Designing a nanobody against an aldolase

The target is 2,4-dihydroxyhept-2-ene-1,7-dioic acid aldolase from Gammaproteobacteria, possibly a single domain of it: MFQAQTTVQAQKADKYIKTLAKHFSKKVTVENNEGVSKIIFSMGTCKMTLNNDTISLHCESSHQDGLEVVKDIISSHLIMLKELRSISIEWQDEMLIKD

The starting nanobody, numbered sequentially rather than by an antibody scheme, is: QVQLVESGGGLVQAGDSLRLSCAASGRTFSIAVMGWFRQALGKEREFVAVITGLSRRTYYTDSVKGRFTISRDNAKNTVYLQMNSLKPEDTAVYYCARDDYGLGGLYRGPSFYDYWGQGTQVTVSS

Here is the predicted structure of the unmutated complex.
């Protein structure tokens, strides 16, 4: 399992998570729980977690290439949000090996 | 408003090369996923190639790997398909497509693309 994590800060973090979740739900499955939204893609997932003014983003895929595409999808949408337009998104990648 | 206009189609002989262009209008071209599809007479529209926005990752259907190259020029809002070593089987109407959700990097079906050009005919004779 390939994983990547990042955090972003925004005063409108709660609104931003809801906006992204609604946007993607038009095309793919999105599971919403209080403060957590999970976007489910064919080859990976992205979990968005709200903590005050912070959005934690956790992407997973069973394929390294799939992980890079998921990160690209999320990054491109984050930088369209007004407060995040100028940020540099830095992902921390890791591979989780079963056993 | 997004509009896509393909150009560069024509009649060529087997073994020839041809370069298709797709001029795009609208905002945020640089982050959009752009793809090429084709439809031969009597067949379904099929995936040919895709290029992602930020990372510019490319993917191709197996029958064109090594022969076709997708590229983009974000300054000109244009995507290209360089088609080398053309075969009669490549005869089709070629469509440019745009996907603002980024899903074309993961999904190959035409239903995941939001905007389409009107197509350009490519005919490869033996």
């Amino acid at each position: 399992m390939f994983q990547a994590q990042t955090t972003v800060q925004a005063q409108k973090a709660d609104k931003y998570i809801k906006t992204l979740a609604k946007h993607f739900s038009k095309k793919v499955t999105v599971e919403n729980n209080e403060g957590v939204s999970k976007i489910i893609f064919s080859m990976g997932t992205c979990k968005m977690t709200l903590n005050n003014d912070t959005i934690s983003l956790h992407c997973e895929s069973s394929h390294q290439d799939g992980l890079e595409v998921v990160k690209d999808i999320i990054s491109s949408h984050l930088i369209m949000l007004k407060e995040l337009r100028s940020i540099s998104i830095e992902w921390q990648d890791e591979m989780l090996i079963k056993d | 408003q997004v509009q896509l206009v393909e150009s560069g189609g024509g009649l060529v002989q087997a073994g020839d090369s041809l370069r298709l262009s797709c001029a795009a209008s609208g905002r945020t071209f640089s982050i959009a996923v752009m793809g090429w599809f084709r439809q031969a007479l009597g067949k379904e529209r099929e995936f040919v190639a895709v290029i992602t926005g930020l990372s510019r990752r490319t993917y191709y259907t197996d029958s064109v790997k090594g022969r076709f190259t997708i590229s983009r020029d974000n300054a000109k809002n244009t995507v290209y398909l360089q088609m080398n070593s053309l075969k009669p089987e490549d005869t089709a109407v070629y469509y440019c497509a745009r996907d603002d959700y980024g899903l074309g990097g993961l999904y190959r079906g035409p239903s995941f693309y939001d905007y389409w050009g009107q197509g350009t005919q490519v005919t490869v004779s033996s």

All structures, and all judgments of whether binding rises, falls or holds, are computed rather than measured.

Step 1. Could Tyr101→Ser + Asp114→His boost the nanobody's binding?

Result: No, predicted binding falls far below that of the parent, the best design so far. In the parent's CDR3, Tyr101 rests against target His23 and Lys27, while Asp114 forms a salt bridge with Lys27. The variant cannot be placed reliably. Losing both ring and negative charge may leave that lysine poorly held.

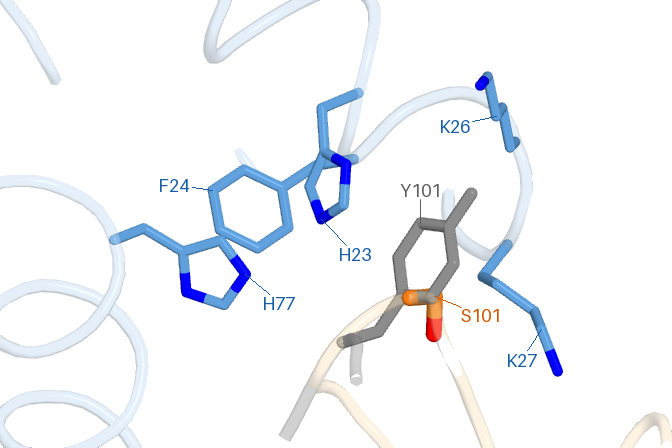
Tyr101→Ser near target His23 and Lys27, with the old side chain gray, the new one orange and target residues blue. Each close-up shows one of several predicted models, with close polar atoms joined by dashes; some don't hold up in repeat predictions, and the text doesn't count them.

Step 2. Does Leu54→Arg + Leu103→Met strengthen binding?

Result: No, modelled binding is much weaker, with no dependable pose. The parent's Leu54, in CDR2, lies against Asp72, Ser75 and Ser76 on a target helix; its Leu103, in CDR3, meets target Lys27, Val28 and Phe41. Longer, more flexible side chains may fit poorly, but their effects cannot be separated.

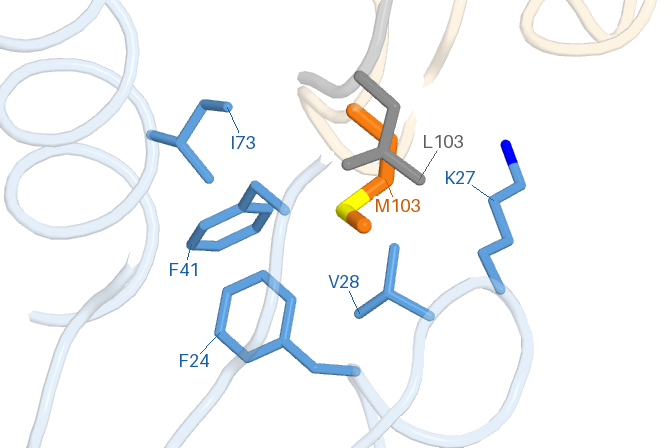
Leu103→Met beside target Lys27, Val28 and Phe41.

Step 3. Can you tell whether Tyr59→Phe improves affinity?

Result: No, predicted affinity is steady. Tyr59, in CDR2, hydrogen-bonds to target Asp65 and touches Val69. Phenylalanine lacks the hydroxyl and keeps no lasting contact, while binder Ser55 gains a hydrogen bond to target Asp72, perhaps compensating.

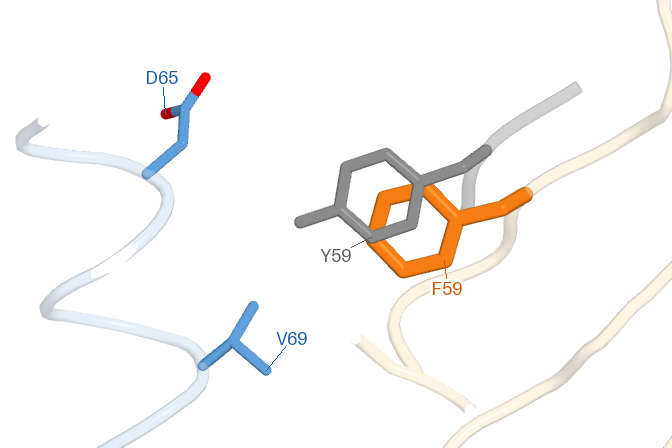
Tyr59→Phe with target Asp65 and Val69.

Step 4. Could Arg57→Gly + Tyr107→Leu boost binding?

Result: No, the pair is predicted to reduce binding sharply, and the variant's position is uncertain. In the parent, CDR2's Arg57 forms a salt bridge with target Asp65 and leans on Glu68. CDR3's Tyr107 covers target Val28, Phe41 and Ser42, hydrogen-bonding to the Ser42 backbone. Neither new side chain can make those polar bonds, though the cause remains unresolved.

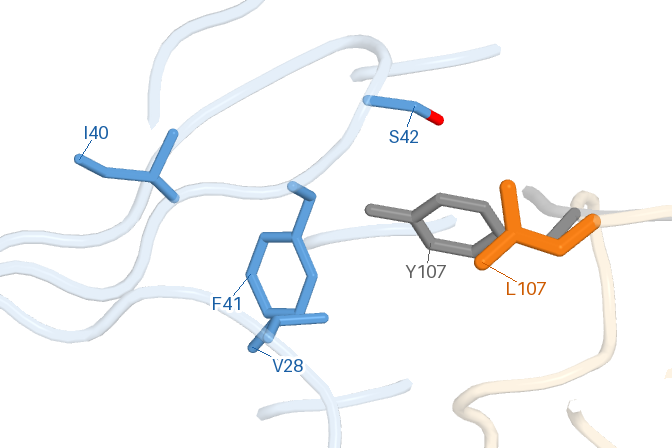
Tyr107→Leu, laid onto the parent's pose, near target Val28, Phe41 and Ser42.

Step 5. Does Leu54→Ile + Tyr107→Phe strengthen binding?

Result: No, computed binding gets far weaker, and no convincing complex emerges. Phenylalanine lacks the hydroxyl available for bonding to target Ser42. Isoleucine branches closer to the backbone than leucine, which may spoil the fit against target Ser75 and Ser76. Either could be responsible.

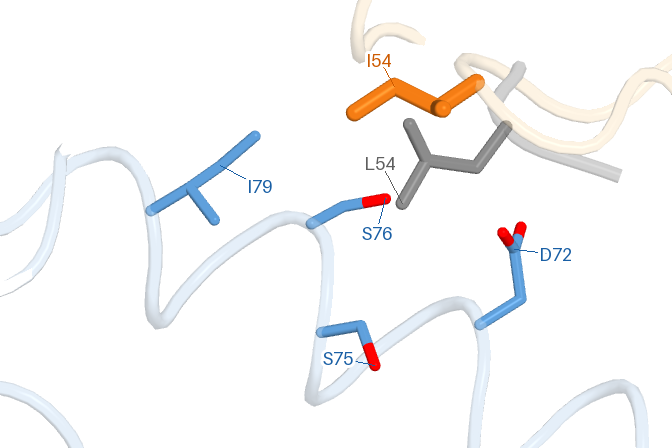
Leu54→Ile beside target Asp72, Ser75 and Ser76.

Step 6. Would Leu54→Ile + Tyr101→Phe improve affinity?

Result: No, predicted affinity drops steeply, again without a trustworthy pose. Phenylalanine retains the ring that meets target His23 and Lys27 in the parent. Suspicion falls on Leu54→Ile, shared with step 5, although it is not tested alone.

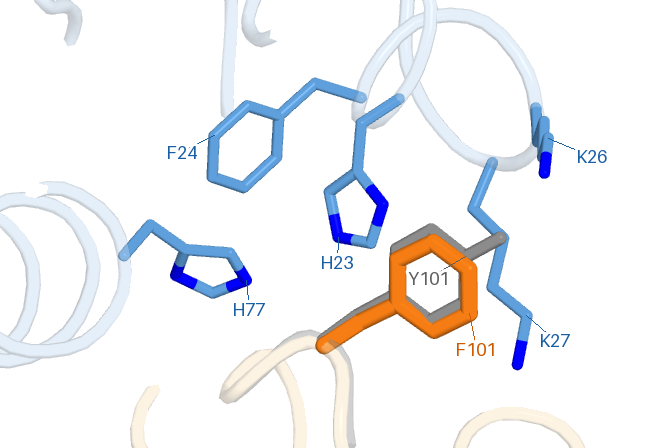
Tyr101→Phe near target His23, Phe24 and Lys27.

Step 7. Could Gly53→Ala boost binding?

Result: Yes, it is predicted to boost binding, and this variant becomes the parent. This CDR2 position only grazes target Asp72 before and after, so contacts do not explain the gain. Alanine allows fewer backbone conformations than glycine and may steady the loop.

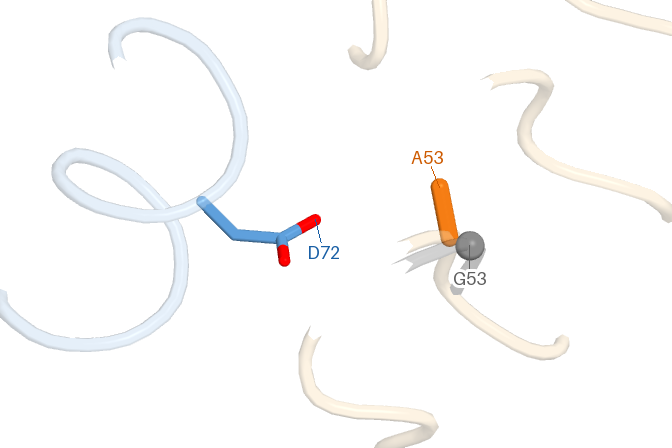
Gly53→Ala next to target Asp72.

Step 8. Does Tyr101→His + Tyr107→Asn strengthen binding?

Result: No, modelled binding is much weaker, and the nanobody cannot be positioned with confidence. The parent's Tyr101 lies along target His23, Lys26 and Lys27, and its Tyr107 meets target Val28 and Ser42. Trading both tyrosines for smaller polar side chains may sacrifice too much packing at once.

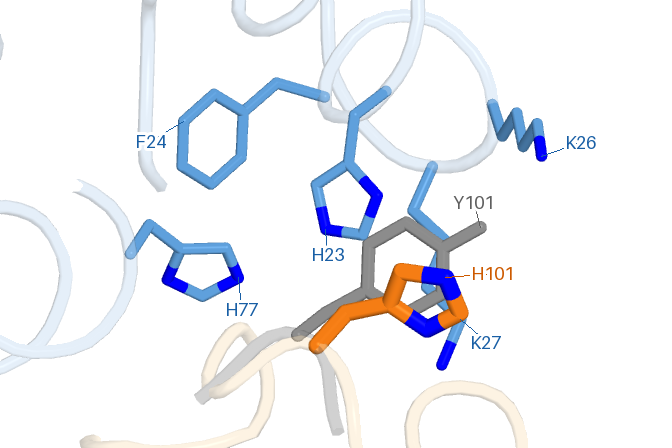
Tyr101→His near target His23, Lys26 and Lys27.

Step 9. Can you tell whether Ile31→Leu + Phe112→Ile improves affinity?

Result: Yes, predicted affinity improves, and both replacements are carried forward. In CDR1, Ile31 touches target Met80, whereas Leu31 also reaches Ile79, extending the hydrophobic contact. In CDR3, Phe112 merely brushes target Lys27, whereas Ile112 hydrogen-bonds to it through the backbone. Either or both may help.

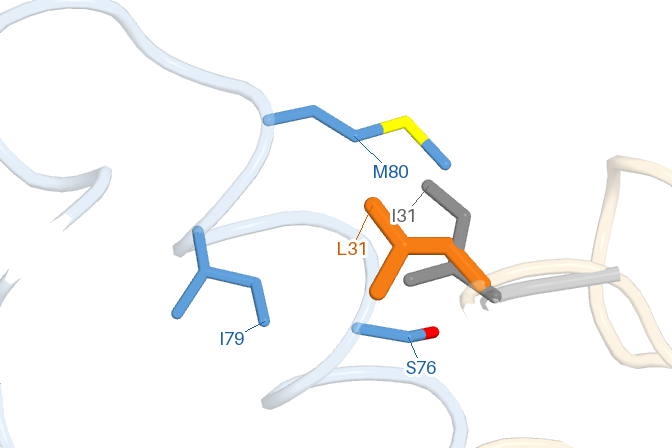
Ile31→Leu beside target Ile79 and Met80.

Step 10. Could Tyr107→Asp boost binding?

Result: No, binding is expected to stay level, so the parent is kept. Aspartate gives up tyrosine's packing on target Val28 and Ser42 but still hydrogen-bonds to Ser42, and binder Tyr101 picks up target Phe24. In this parent, a ring at 107 appears dispensable.

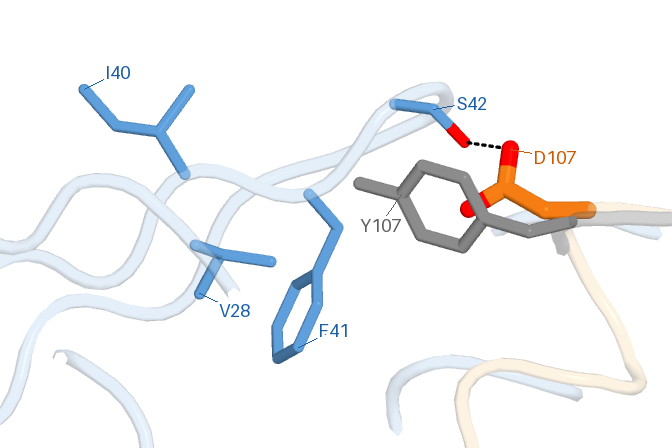
Tyr107→Asp near target Val28 and Ser42.

Step 11. Does Arg57→Leu strengthen binding?

Result: No, computed binding stays about the same, and the parent stands. Leucine loses the salt bridge to target Asp65 but nestles against Glu68 and Val69. Binder Tyr59 also lets go of Asp65. The new nonpolar contact plausibly offsets the lost polar bonds.

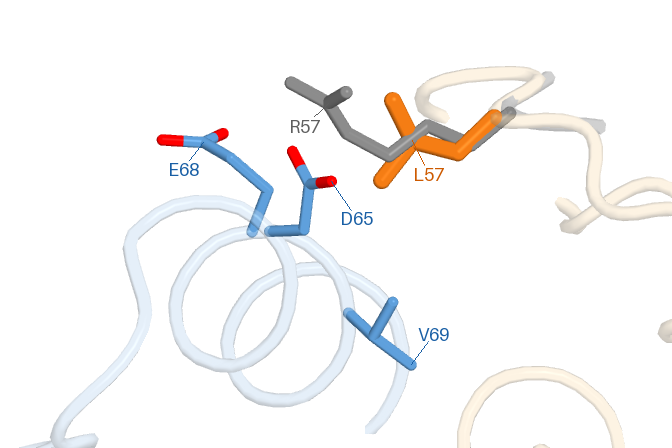
Arg57→Leu with target Asp65, Glu68 and Val69.

Step 12. Would Tyr101→Phe improve affinity?

Result: No, predicted affinity is steady, and Tyr101 stays. Phenylalanine keeps the contacts with target His23 and Lys27 and adds Phe24 and Lys26. The ring seems sufficient without its hydroxyl, which points further toward Leu54→Ile in step 6, though the parent has since changed.

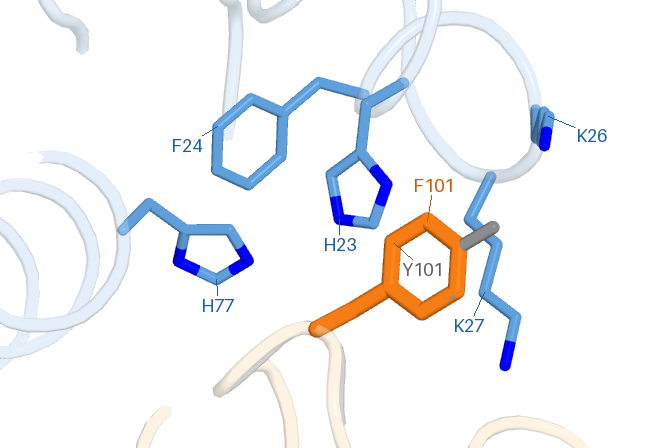
Tyr101→Phe among target His23, Phe24, Lys26 and Lys27.

Step 13. Could Ile112→Ser + Asp114→Glu boost binding?

Result: No, the pair is predicted to reduce binding. Glu114 preserves the salt bridge to target Lys27, but Ser112 loses the backbone hydrogen bond to it, and binder Ser55 slips off target Asp72. Serine has the same backbone groups as isoleucine, so the larger side chain may help by positioning the loop.

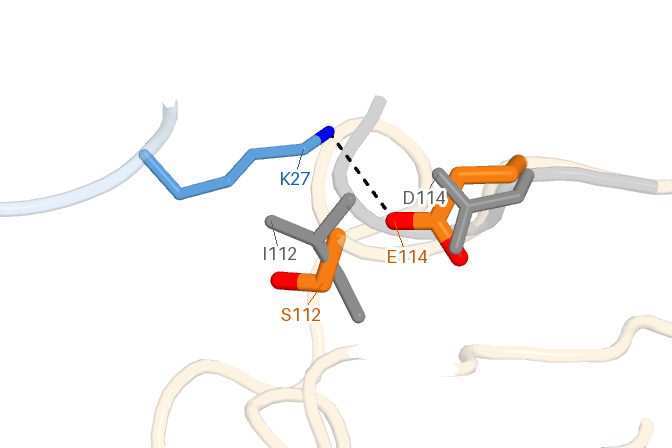
Ile112→Ser + Asp114→Glu around target Lys27.

Step 14. Does Leu54→Gly + Tyr59→Phe strengthen binding?

Result: No, modelled binding gets far weaker. Gly54 loses leucine's packing on target Ser75 and Ser76 and its backbone hydrogen bond to Asp72. Phe59 retains target Val69 but leaves Asp65. Binder Ala53 and Ser55 also release target Asp72, and binder Asp100 loses its backbone bond to target His77. Since Tyr59→Phe is neutral in step 3, the likelier cause is a loop loosened by glycine.

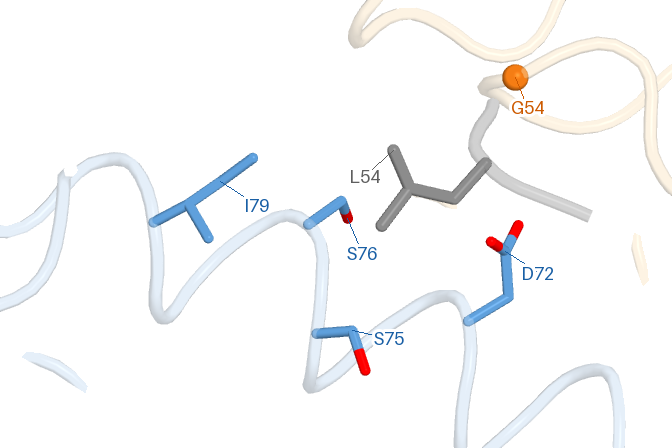
Leu54→Gly beside target Asp72, Ser75 and Ser76.

Step 15. Can you tell whether Arg57→Leu + Tyr59→Phe improves affinity?

Result: Yes, predicted affinity improves, and the pair enters the parent. The salt bridge and hydrogen bond to target Asp65 disappear. Instead, Leu57 sits against target Glu68 and Val69, and Phe59 against Asp65 and Val69. Binder Ser55 and Tyr107 shed some packing. Each replacement is neutral alone, albeit in different parents for the two, so together they may form a better hydrophobic cover for Val69.

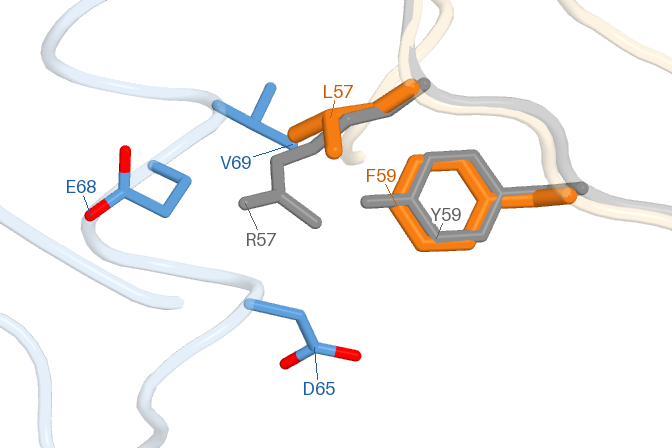
Arg57→Leu + Tyr59→Phe around target Asp65, Glu68 and Val69.

Step 16. Could Leu31→Phe + Gly102→Pro boost binding?

Result: No, binding is expected to fall greatly, and no credible pose is found. The parent's Leu31 fits against target Ile79 and Met80, while its Gly102, in CDR3, skims target Val69, Ile73 and His77. Phenylalanine may be too bulky, or proline may distort the loop.

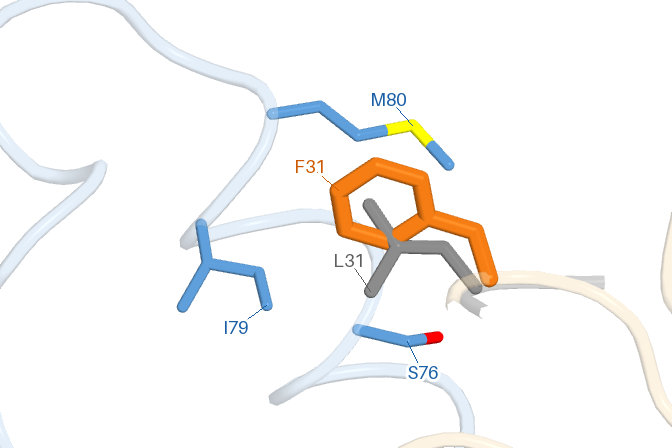
Leu31→Phe beside target Ile79 and Met80.

Step 17. Does Val33→Ala + Asp114→Glu strengthen binding?

Result: No, computed binding stays about the same, and neither replacement is kept. Position 33, in CDR1, makes no lasting target contact either way, and Glu114 maintains the salt bridge to target Lys27. Binder Tyr101 gains target Phe24, and binder Tyr107 regains target Val28. Glutamate's apparent tolerance suggests that Ile112→Ser drives the loss in step 13.

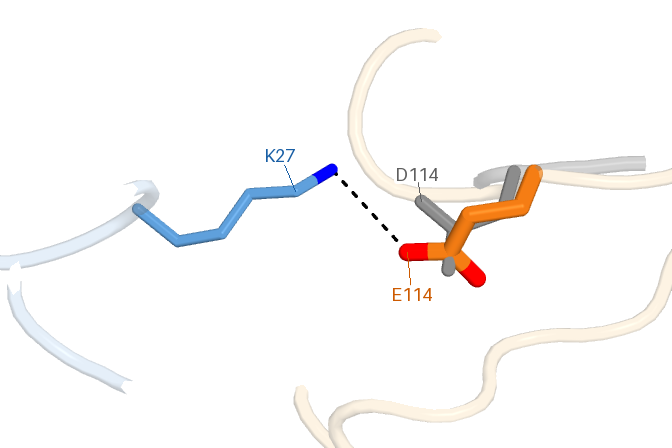
Asp114→Glu with target Lys27.

The best design comes from step 15 and carries Ile31→Leu + Gly53→Ala + Arg57→Leu + Tyr59→Phe + Phe112→Ile. It is predicted to bind far better than the starting nanobody, with a confidently modelled interface.

Its sequence is: QVQLVESGGGLVQAGDSLRLSCAASGRTFSLAVMGWFRQALGKEREFVAVITALSRLTFYTDSVKGRFTISRDNAKNTVYLQMNSLKPEDTAVYYCARDDYGLGGLYRGPSIYDYWGQGTQVTVSS

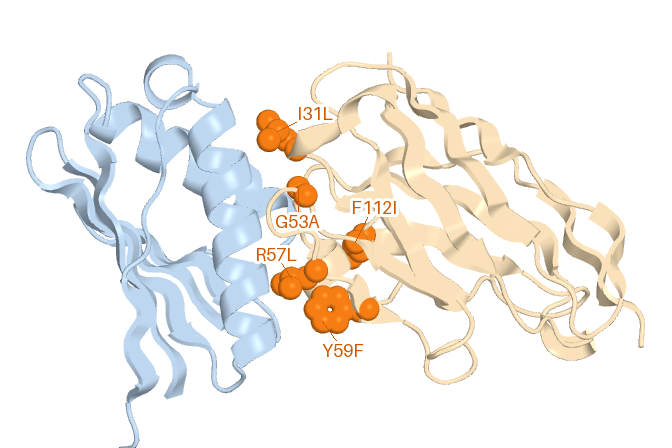
The final complex, with the target pale blue, the binder pale orange and side chains that differ from the start as orange spheres.

Along the target's helical surface from Asp65 to Met80, the predictions favor nonpolar side chains: binder Leu57 and Phe59 together over Val69, Leu54 against Ser75 and Ser76, and Leu31 against Ile79 and Met80. Binder Ala53, Leu54 and Ser55 hold target Asp72 through backbone hydrogen bonds, while Leu103 and Leu106 cover target Phe41.

Around target Lys27, they favor an aromatic ring at binder position 101, isoleucine at 112 and an acidic residue at 114. Binder position 107 accepts tyrosine or aspartate, both hydrogen-bonding to target Ser42, whereas polar bonds to target Asp65 appear expendable.

Above all, the predictions favor keeping binder Leu54, since every variant lacking it fares far worse. They also caution against serine at 112, small polar residues at 101, and phenylalanine at 31 with proline at 102. All these warnings come from paired replacements, so individual blame remains an inference.